# Editing a nanobody against a transglutaminase-like protein

A tyrosine near the end of the target's chain stood out on a strand lined with lysines, an arginine and an isoleucine. The target was a transglutaminase-like domain-containing protein from Pseudarcicella hirudinis, and the binder was a 124-residue nanobody.

Target sequence: MKHYFQKPKASDLIEMPSFDKLRTFSRICGVIPKAASQAEKLSEQFKGKPLRTTLFSVYKFCRENINYREDAQGIEQIRLPSQTWYDRKRGVDCEDFAIFCSAILINLKIPHRVCMVDYGNGWQHVLILIPSKNCNYILDPVNPGFNKLKAYKRIKYQSF

Starting nanobody: QVQLVESGGGLVQAGGSLTLSCVASGRTSGITEMGWFRQAPGKEREFVAAIFGLLDTTNYADSVKGRFTISRDDAKNTVYLQMNSLKPEETAVYYCAASEIYERTFTERTFAYWGQGTQVTVSS

Predicted starting complex, target first:
Amino acid sequence: MKHYFQKPKASDLIEMPSFDKLRTFSRICGVIPKAASQAEKLSEQFKGKPLRTTLFSVYKFCRENINYREDAQGIEQIRLPSQTWYDRKRGVDCEDFAIFCSAILINLKIPHRVCMVDYGNGWQHVLILIPSKNCNYILDPVNPGFNKLKAYKRIKYQSF
Amino acid sequence: QVQLVESGGGLVQAGGSLTLSCVASGRTSGITEMGWFRQAPGKEREFVAAIFGLLDTTNYADSVKGRFTISRDDAKNTVYLQMNSLKPEETAVYYCAASEIYERTFTERTFAYWGQGTQVTVSS
């Protein structure tokens, strides 16, 4: 059964000029509370498991169901989960995956940090870090490997 | 947006210990790194210690390594500086500072929020 979301509303897609990455990140973080309300039904399937298993299940769900595609040059597209699901075959960008995953984690009551990362050539990527007592986990469905953080120059994040 | 309030300063004898606290309030969910700086009379402000909240990575000035420990309590939005084996030359105003951006190669340029400072006096 693949009926997790209602039809997306116009407000579930936000377009911004791409020249101010920090403003874009602020907007990404700003939509996450509303995004969480859309993911309640989907999140039920991930309950009742240890943390690492839960995070891997969310990672795998995204990898199996949602294609990756970079935004067009000059325009950032920010999708709430209903819009990400609607567009899943056409593909979505890293910030859309991060909003989607953060929405799930909020419903699971898992504290996390949505991170914007500069690998050395400017702010380029958004992913999630989940603090744990023994280690930190990385949730980044764009990465072909689970729980990976590439070498970075700078990080900015917001806690959820 | 973010306000930082230090406490724990005071007078201590050389060889003694003090713990400084810094409480952050306001829009703290974006604070990525917090740290301590100090300024002695007639000197420029200098870095003491910093902690990157994401990975709990710490940085220390060489002059305090092994004697000072920085730590944080996320639930209280508080950072602590435990200062042991204090020396008279460590008499200074100690400032709490915070940044929304962490750089892997440490730089003071990212610290945008500053407290009012707390006086530490180490008597011989």
């Amino acid at each position: 059964m693949k009926h997790y979301f209602q039809k997306p509303k116009a407000s579930d897609l936000i377009e911004m000029p791409s020249f101010d990455k920090l403003r874009t990140f602020s907007r990404i973080c700003g939509v996450i509370p509303k995004a969480a309300s859309q993911a309640e039904k989907l999140s039920e399937q991930f309950k009742g498991k240890p943390l690492r298993t839960t995070l891997f299940s969310v990672y795998k769900f995204c990898r199996e169901n949602i294609n990756y595609r970079e935004d067009a040059q000059g325009i950032e597209q920010i999708r709430l989960p209903s819009q990400t699901w609607y567009d899943r075959k056409r593909g979505v960008d890293c910030e859309d995956f991060a909003i989607f995953c953060s929405a799930i984690l909020i419903n699971l009551k898992i504290p996390h940090r949505v991170c914007m990362v500069d690998y050395g050539n400017g702010w380029q990527h958004v992913l999630i870090l989940i603090p744990s007592k023994n280690c930190n986990y990385i949730l980044d469905p764009v990465n072909p490997g689970f729980n990976k953080l590439k070498a970075y120059k700078r990080i900015k994040y917001q806690s959820f | 947006q973010v306000q930082l309030v230090e406490s724990g300063g005071g007078l201590v004898q050389a060889g003694g210990s003090l713990t400084l606290s810094c409480v952050a309030s306001g829009r703290t969910s974006g604070i990525t790194e917090m740290g301590w700086f100090r300024q002695a009379p007639g000197k420029e402000r200098e870095f003491v210690a910093a902690i990157f909240g994401l990975l709990d990575t710490t940085n220390y000035a060489d002059s305090v390594k092994g004697r000072f420990t920085i730590s944080r309590d996320d639930a209280k939005n508080t950072v602590y500086l435990q200062m042991n084996s204090l020396k008279p030359e460590e008499t200074a105003v100690y400032y709490c500072a915070a940044s929304e951006i962490y750089e892997r190669t440490f730089t003071e340029r990212t610290f945008a929020y500053w407290g009012q400072g707390t006086q530490v006096t180490v008597s011989s």

All structures and binding outcomes here were computer predictions, not measurements. Numbering runs sequentially along each chain, without an antibody scheme. Residues named below with numbers up to 104 are the binder's, and those from 113 upward, including that tyrosine, Tyr157, are the target's. Each mutant was built from and compared with the parent sequence, the best design up to that point.

## T32N, G53R and L55D

Thr32 in CDR1 rested on the target's Tyr157. In CDR2, the Gly53 backbone hydrogen-bonded to Arg113, and Leu55 lay against Asn136. For this mutant, binding probably deteriorated sharply. No reliable pose emerged. An arginine near the target's Arg113 might have been repelled, but no edit could be singled out.

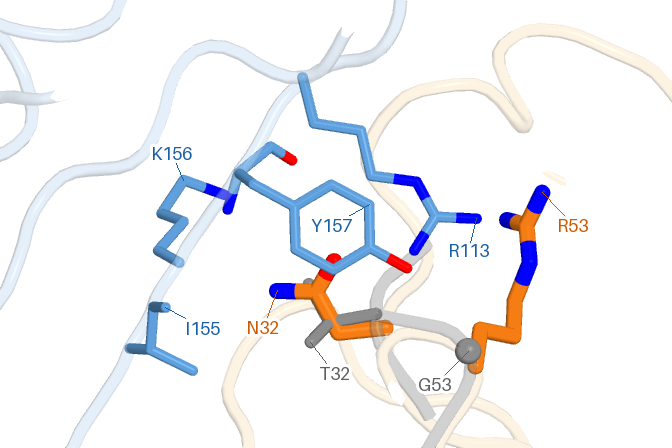
T32N and G53R near the target's Arg113 and Tyr157, with old side chains gray, new ones orange and target residues blue. In every panel, a dashed line is a polar contact in that particular model; the text counts only contacts that most of the models share.

## G30S and E103S

Gly30 in CDR1 grazed Tyr157 and Gln158, while Glu103 in CDR3 lay against Arg154. Given these edits, the mutant was expected to fall far short of the parent sequence. Its placement was uncertain, and either edit could have been responsible.

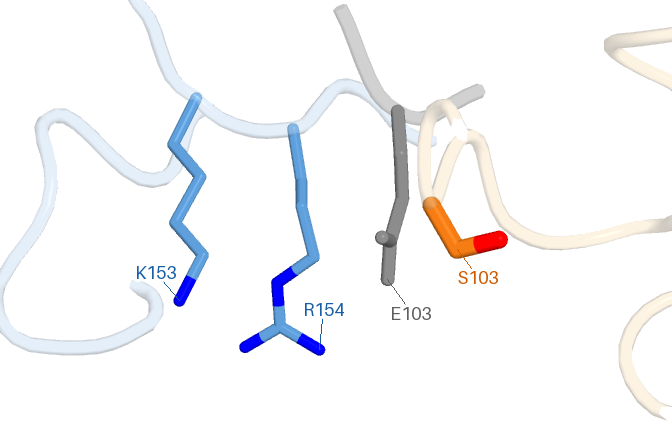
E103S near Lys153 and Arg154, with the mutant overlaid on the parent's pose.

## E103S

Here Glu103, the partner of the target's Arg154, was changed alone. The edit greatly lowered predicted affinity and left no dependable pose. Serine is short and neutral, so it probably gave up both packing and a favorable charge beside this basic strand.

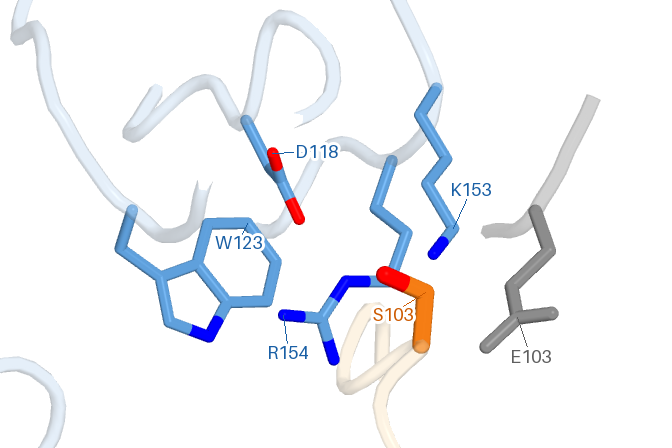
E103S near Trp123 and Arg154, with the mutant overlaid on the parent's pose.

## L54I

Leu54 in CDR2 nestled against Arg113, Cys115, Leu129, Ile155 and Tyr157, with backbone hydrogen bonds to Asn136 and Tyr157. For the binder carrying L54I, modelled association was about on par with the parent sequence. Ile54 kept only the packing on Leu129 and Tyr157, while Thr32 gained contact with Lys156. Retaining a hydrophobic side chain may have been enough. The edit was not kept.

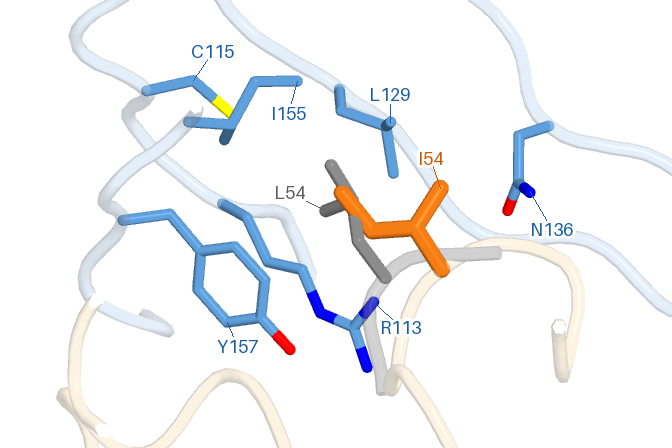
L54I among Arg113, Leu129, Ile155 and Tyr157.

## S29T, L54I and L55V

Ser29 in CDR1 paired backbone to backbone with the target's Ser159, Leu54 occupied the hydrophobic patch around Leu129, and Leu55 touched Asn136. Predicted engagement of the target was greatly reduced, with no trustworthy pose. All the new residues branch close to the backbone, which might have strained the loops in combination.

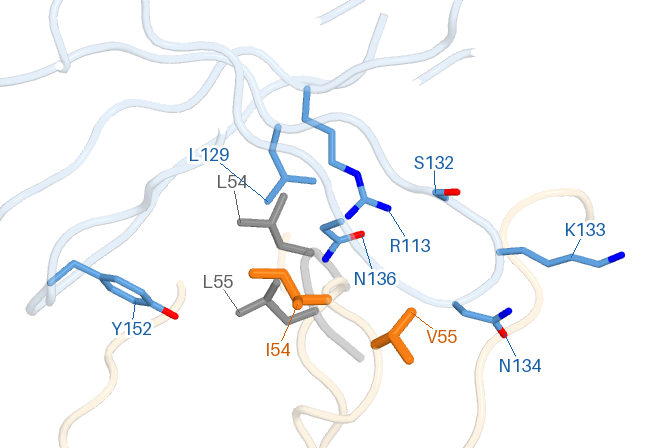
L54I and L55V near Arg113, Leu129 and Asn136.

## I31L, L54I and Y102F

Ile31 in CDR1 brushed Tyr157, and Leu54 sat on the hydrophobic patch. Tyr102 in CDR3 leaned on Tyr152 and made a backbone hydrogen bond with Ile155. The affinity forecast went down. The edits were chemically conservative, and without a settled pose the loss went unexplained.

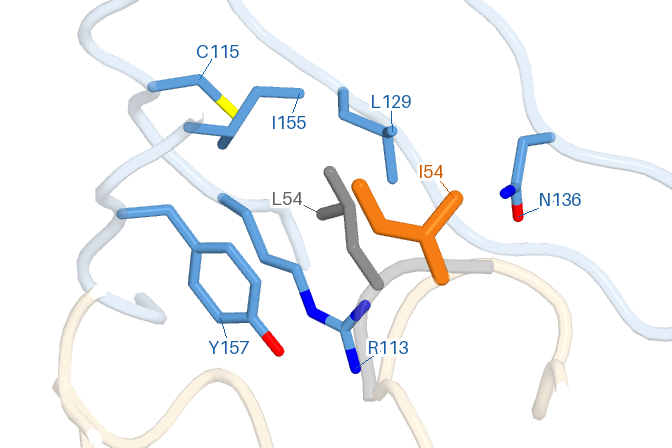
L54I beside Cys115, Leu129 and Tyr157.

## S29G, G30F and L55R

Ser29 held the backbone of Ser159, Gly30 skimmed Tyr157 and Gln158, and Leu55 met Asn136. Binding probably weakened for this mutant, which could not be placed reliably. Moving a glycine may have reshaped CDR1, and arginine added positive charge near an already basic surface.

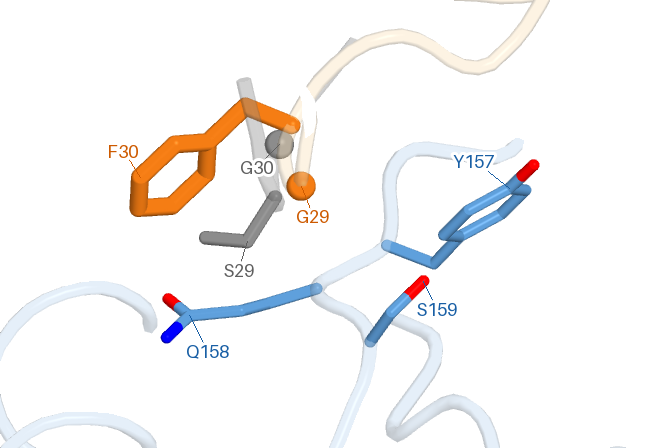
S29G and G30F beside Tyr157, Gln158 and Ser159.

## L55D

Leu55, which lay against the target's polar Asn136, was replaced alone. Given L55D, the mutant was expected to surpass the parent sequence, and it became the new parent. Asp55 made no lasting target contact. Tyr102 gained packing on Ile155, while the salt bridge from framework Asp74 to Arg113 disappeared. These contacts did not clearly explain the gain, though a negative charge may have suited the basic surroundings. Aspartate here had evidently been unable to rescue the mutant that also carried T32N and G53R.

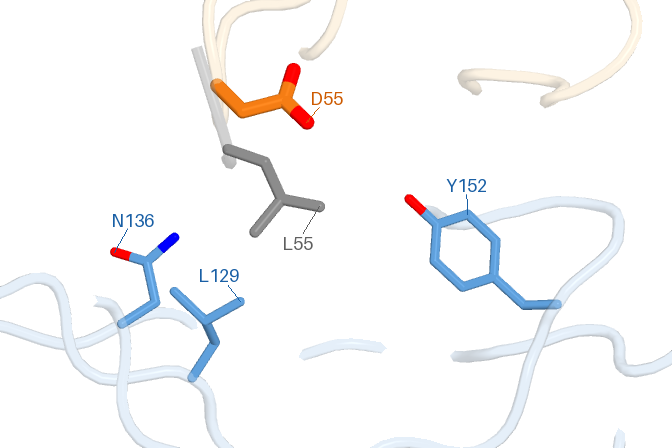
L55D near Leu129, Asn136 and Tyr152.

## L54V and Y102D

In the new parent, Leu54 touched Arg113, Leu129 and Tyr157, while Tyr102 packed against Tyr152 and Ile155 and bonded to the latter's backbone. Together the edits cut predicted affinity steeply, and no firm pose was found. Both shrank a side chain, plausibly leaving hydrophobic target surface uncovered.

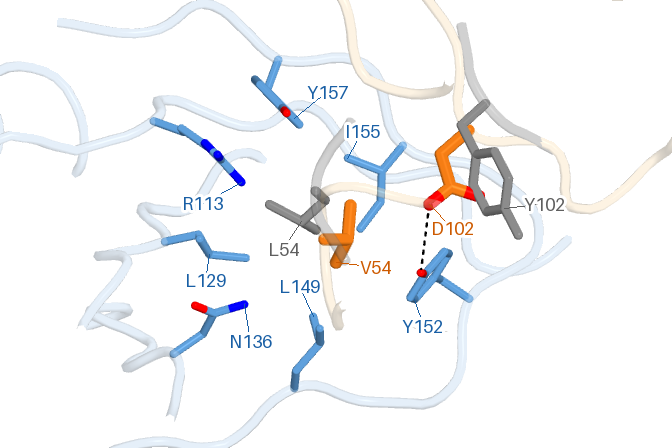
L54V and Y102D near Leu129, Tyr152, Ile155 and Tyr157.

## S29E, T32I and L54I

Ser29 bonded to the backbone of Ser159, while Thr32 and Leu54 shared Tyr157, with Leu54 also reaching Arg113 and Leu129. Modelled association was strongly disfavored relative to the parent sequence, and the pose was unresolved. Glu29 might have been repelled by the target's nearby terminal carboxylate, but it was not tested alone.

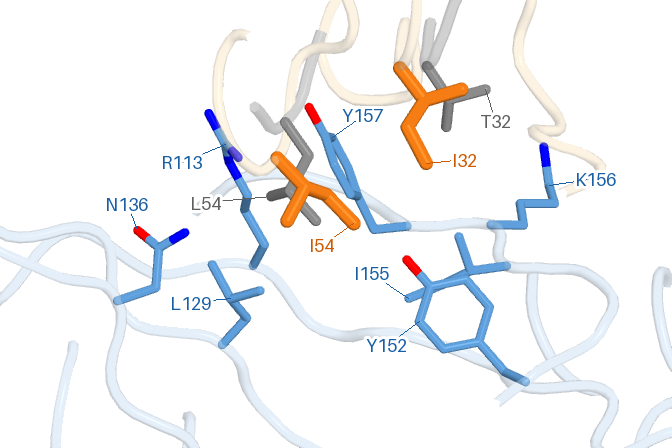
L54I and T32I near Leu129, Ile155 and Tyr157.

## F52E, I101F and Y102K

Phe52 in CDR2 and Tyr102 both covered Ile155, while Ile101 in CDR3 fitted against Trp123, Arg154 and Lys156. Computed engagement fell far below that of the parent sequence, without a credible pose. Swapping the aromatic rings around Ile155 for charges was a plausible cause, as was crowding by Phe101.

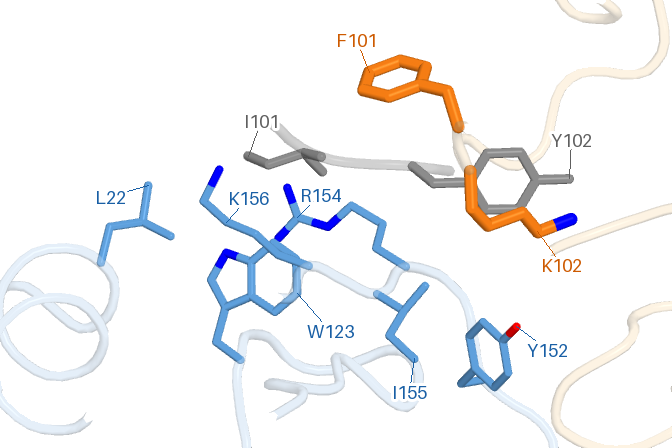
Y102K and I101F near Trp123, Tyr152, Arg154 and Ile155.

## S29N, L54F and Y102R

Ser29 paired with Ser159, Leu54 lay on Arg113, Leu129 and Tyr157, and Tyr102 covered Tyr152 and Ile155. The affinity forecast dropped heavily, and the binder's position was unclear. Arg102 would have brought positive charge to a lysine-rich strand, although its share of the loss was unknown.

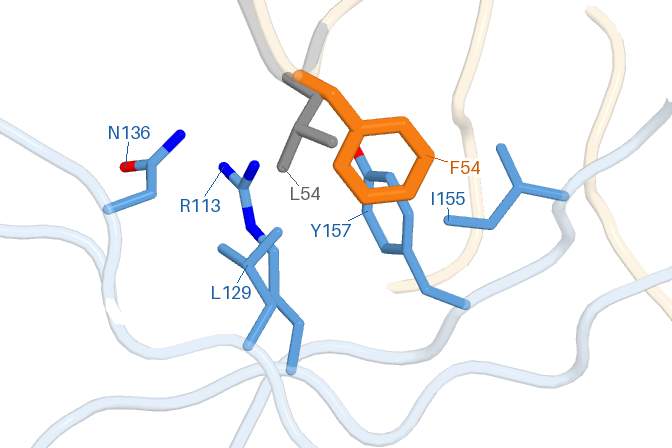
L54F near Leu129 and Tyr157, with the mutant overlaid on the parent's pose.

## I31V and R104E

Ile31 made only glancing contact with Tyr157. Arg104 in CDR3 packed on Tyr152 and hydrogen-bonded to the backbones of Tyr152 and Lys153. For this mutant, binding probably deteriorated severely, and no convincing pose remained. Glutamate cannot donate side-chain hydrogen bonds as arginine does, which might have outweighed any charge attraction. A contribution from I31V could not be excluded.

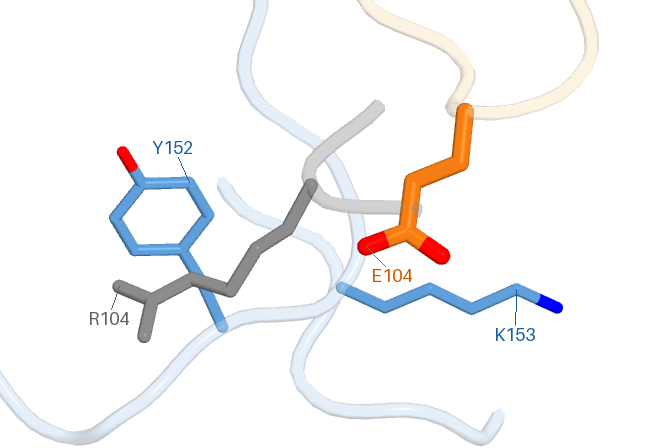
R104E beside Tyr152 and Lys153, with the mutant overlaid on the parent's pose.

## L54D

Leu54, against Arg113, Leu129 and Tyr157, was the only residue changed. With aspartate there, the mutant was expected to trail the parent sequence by a wide margin. It had no reliable pose. Despite the nearby Arg113, pressing a carboxylate onto a hydrophobic patch probably cost too much in lost hydration and packing.

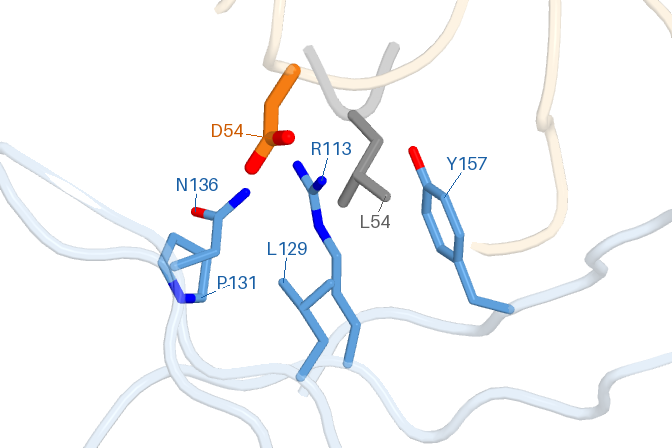
L54D near Arg113, Leu129 and Tyr157, with the mutant overlaid on the parent's pose.

## L54I with Asp55 present

Leu54, on the same patch, was again exchanged for its isomer. This time the edit lowered predicted affinity. Ile54 packed against Leu129, Ile155 and Tyr157, its backbone bonded to Asn136, and the Ile31 backbone bonded to Tyr157. However, Phe52 and Tyr102 both lost their packing on Ile155. That trade may explain why an edit that was neutral earlier was unfavorable in this background.

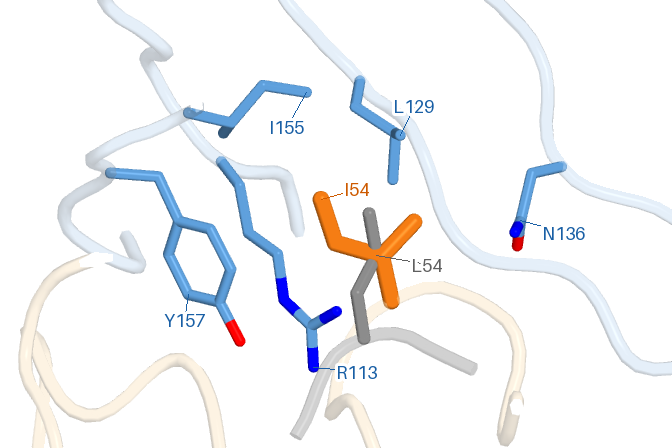
L54I among Leu129, Asn136, Ile155 and Tyr157.

## G30N, L54F and I101R

Gly30 lightly touched Tyr157 and Gln158, Leu54 covered Leu129 and Tyr157, and Ile101 lay against Trp123, Arg154 and Lys156. Modelled association was much less favorable than for the parent sequence, with no dependable pose. Arg101 would have faced the positive Arg154 and Lys156, a plausible but untested explanation.

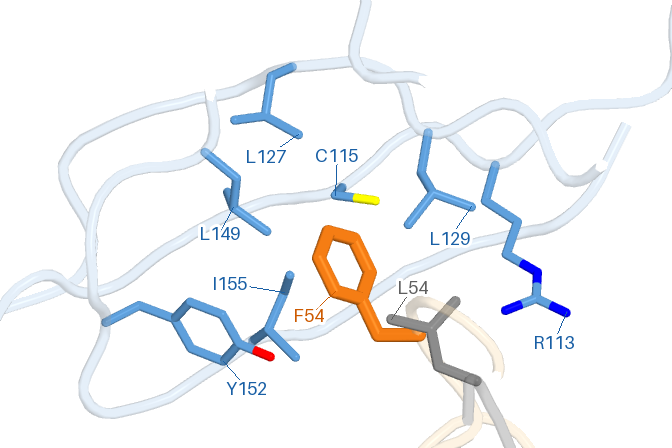
L54F near Leu129, Leu149 and Ile155.

## S29N, G53F and L54F

Ser29 made its backbone bond with Ser159, Gly53 now only skirted Arg113 and Tyr157, and Leu54 rested on Arg113, Leu129 and Tyr157. Predicted engagement improved, and this mutant became the parent sequence.

Asn29 kept the backbone pairing, added hydrogen bonds with Ser159 and packed against Gln158 and Ser159. The Phe53 backbone bonded to Arg113, and the Ile31 backbone to Tyr157. Phe54 spread over Leu129, Leu149, Ile155 and Tyr157, with a backbone bond to Asn136. A firmer hold on the strand's end and broader hydrophobic cover may both have helped, though no edit was isolated. S29N and L54F had also appeared together with Y102R, which cast suspicion on Arg102 in that earlier loss.

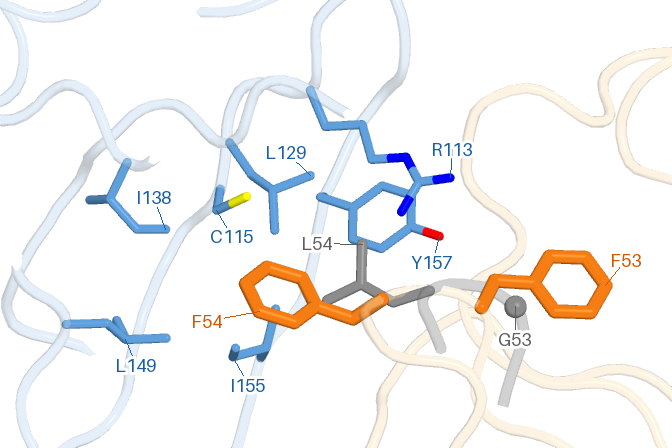
L54F and G53F near Arg113, Leu129, Leu149 and Tyr157.

## T32I and F54I

Thr32 touched Tyr157, while Phe54 covered Leu129, Leu149, Ile155 and Tyr157. The affinity forecast rose, and both edits were kept. Ile32 packed against Ile155 as well as Tyr157. Ile54 gave up Leu149 but retained the other contacts, including the backbone bond to Asn136. The isoleucines may have shared the patch well, but the same pair had fared poorly alongside Glu29 and Gly53, so context apparently mattered.

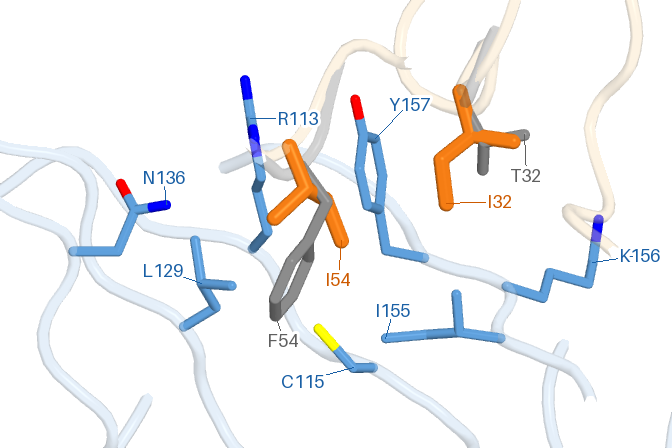
F54I and T32I around Leu129, Ile155 and Tyr157.

## What this target wants from a binder

The best design carried S29N, T32I, G53F, L54I and L55D. It was predicted to bind far better than the starting nanobody, although its modelled interface was only moderately certain.

Final nanobody: QVQLVESGGGLVQAGGSLTLSCVASGRTNGIIEMGWFRQAPGKEREFVAAIFFIDDTTNYADSVKGRFTISRDDAKNTVYLQMNSLKPEETAVYYCAASEIYERTFTERTFAYWGQGTQVTVSS

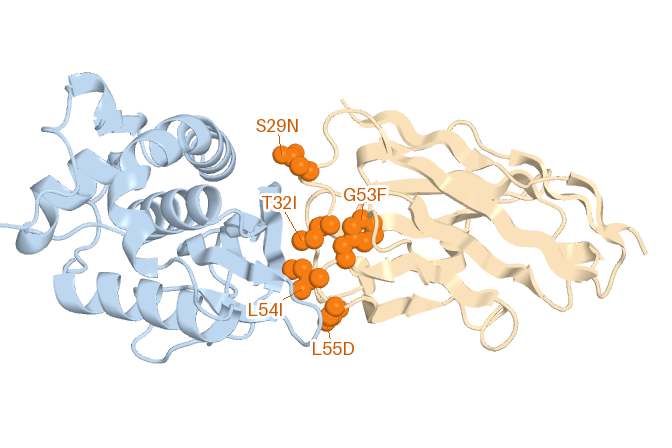
The final complex, with the target pale blue, the binder pale orange and side chains that differ from the start as orange spheres.

The predictions favored hydrophobic cover over the target's Leu129, Ile155 and Tyr157, supplied by binder positions 32, 52, 54 and 102. Leucine, isoleucine and phenylalanine could each serve at 54, depending on their neighbors. Asn29, Ile31, Tyr102 and Arg104 held the target's last strand through backbone hydrogen bonds.

Along that strand's basic face, the favored design kept Glu100 in a salt bridge with Lys156, Glu103 against Arg154 and hydrophobic Ile101 against Trp123. Aspartate was favored over leucine at 55, despite making no lasting contact.

The clearest things to avoid were aspartate at 54 and serine at 103, each predicted to be very costly alone. Charges at 52, 53, 101 or 102 and charge reversal at 104 also accompanied large predicted losses, though only in combination with other edits.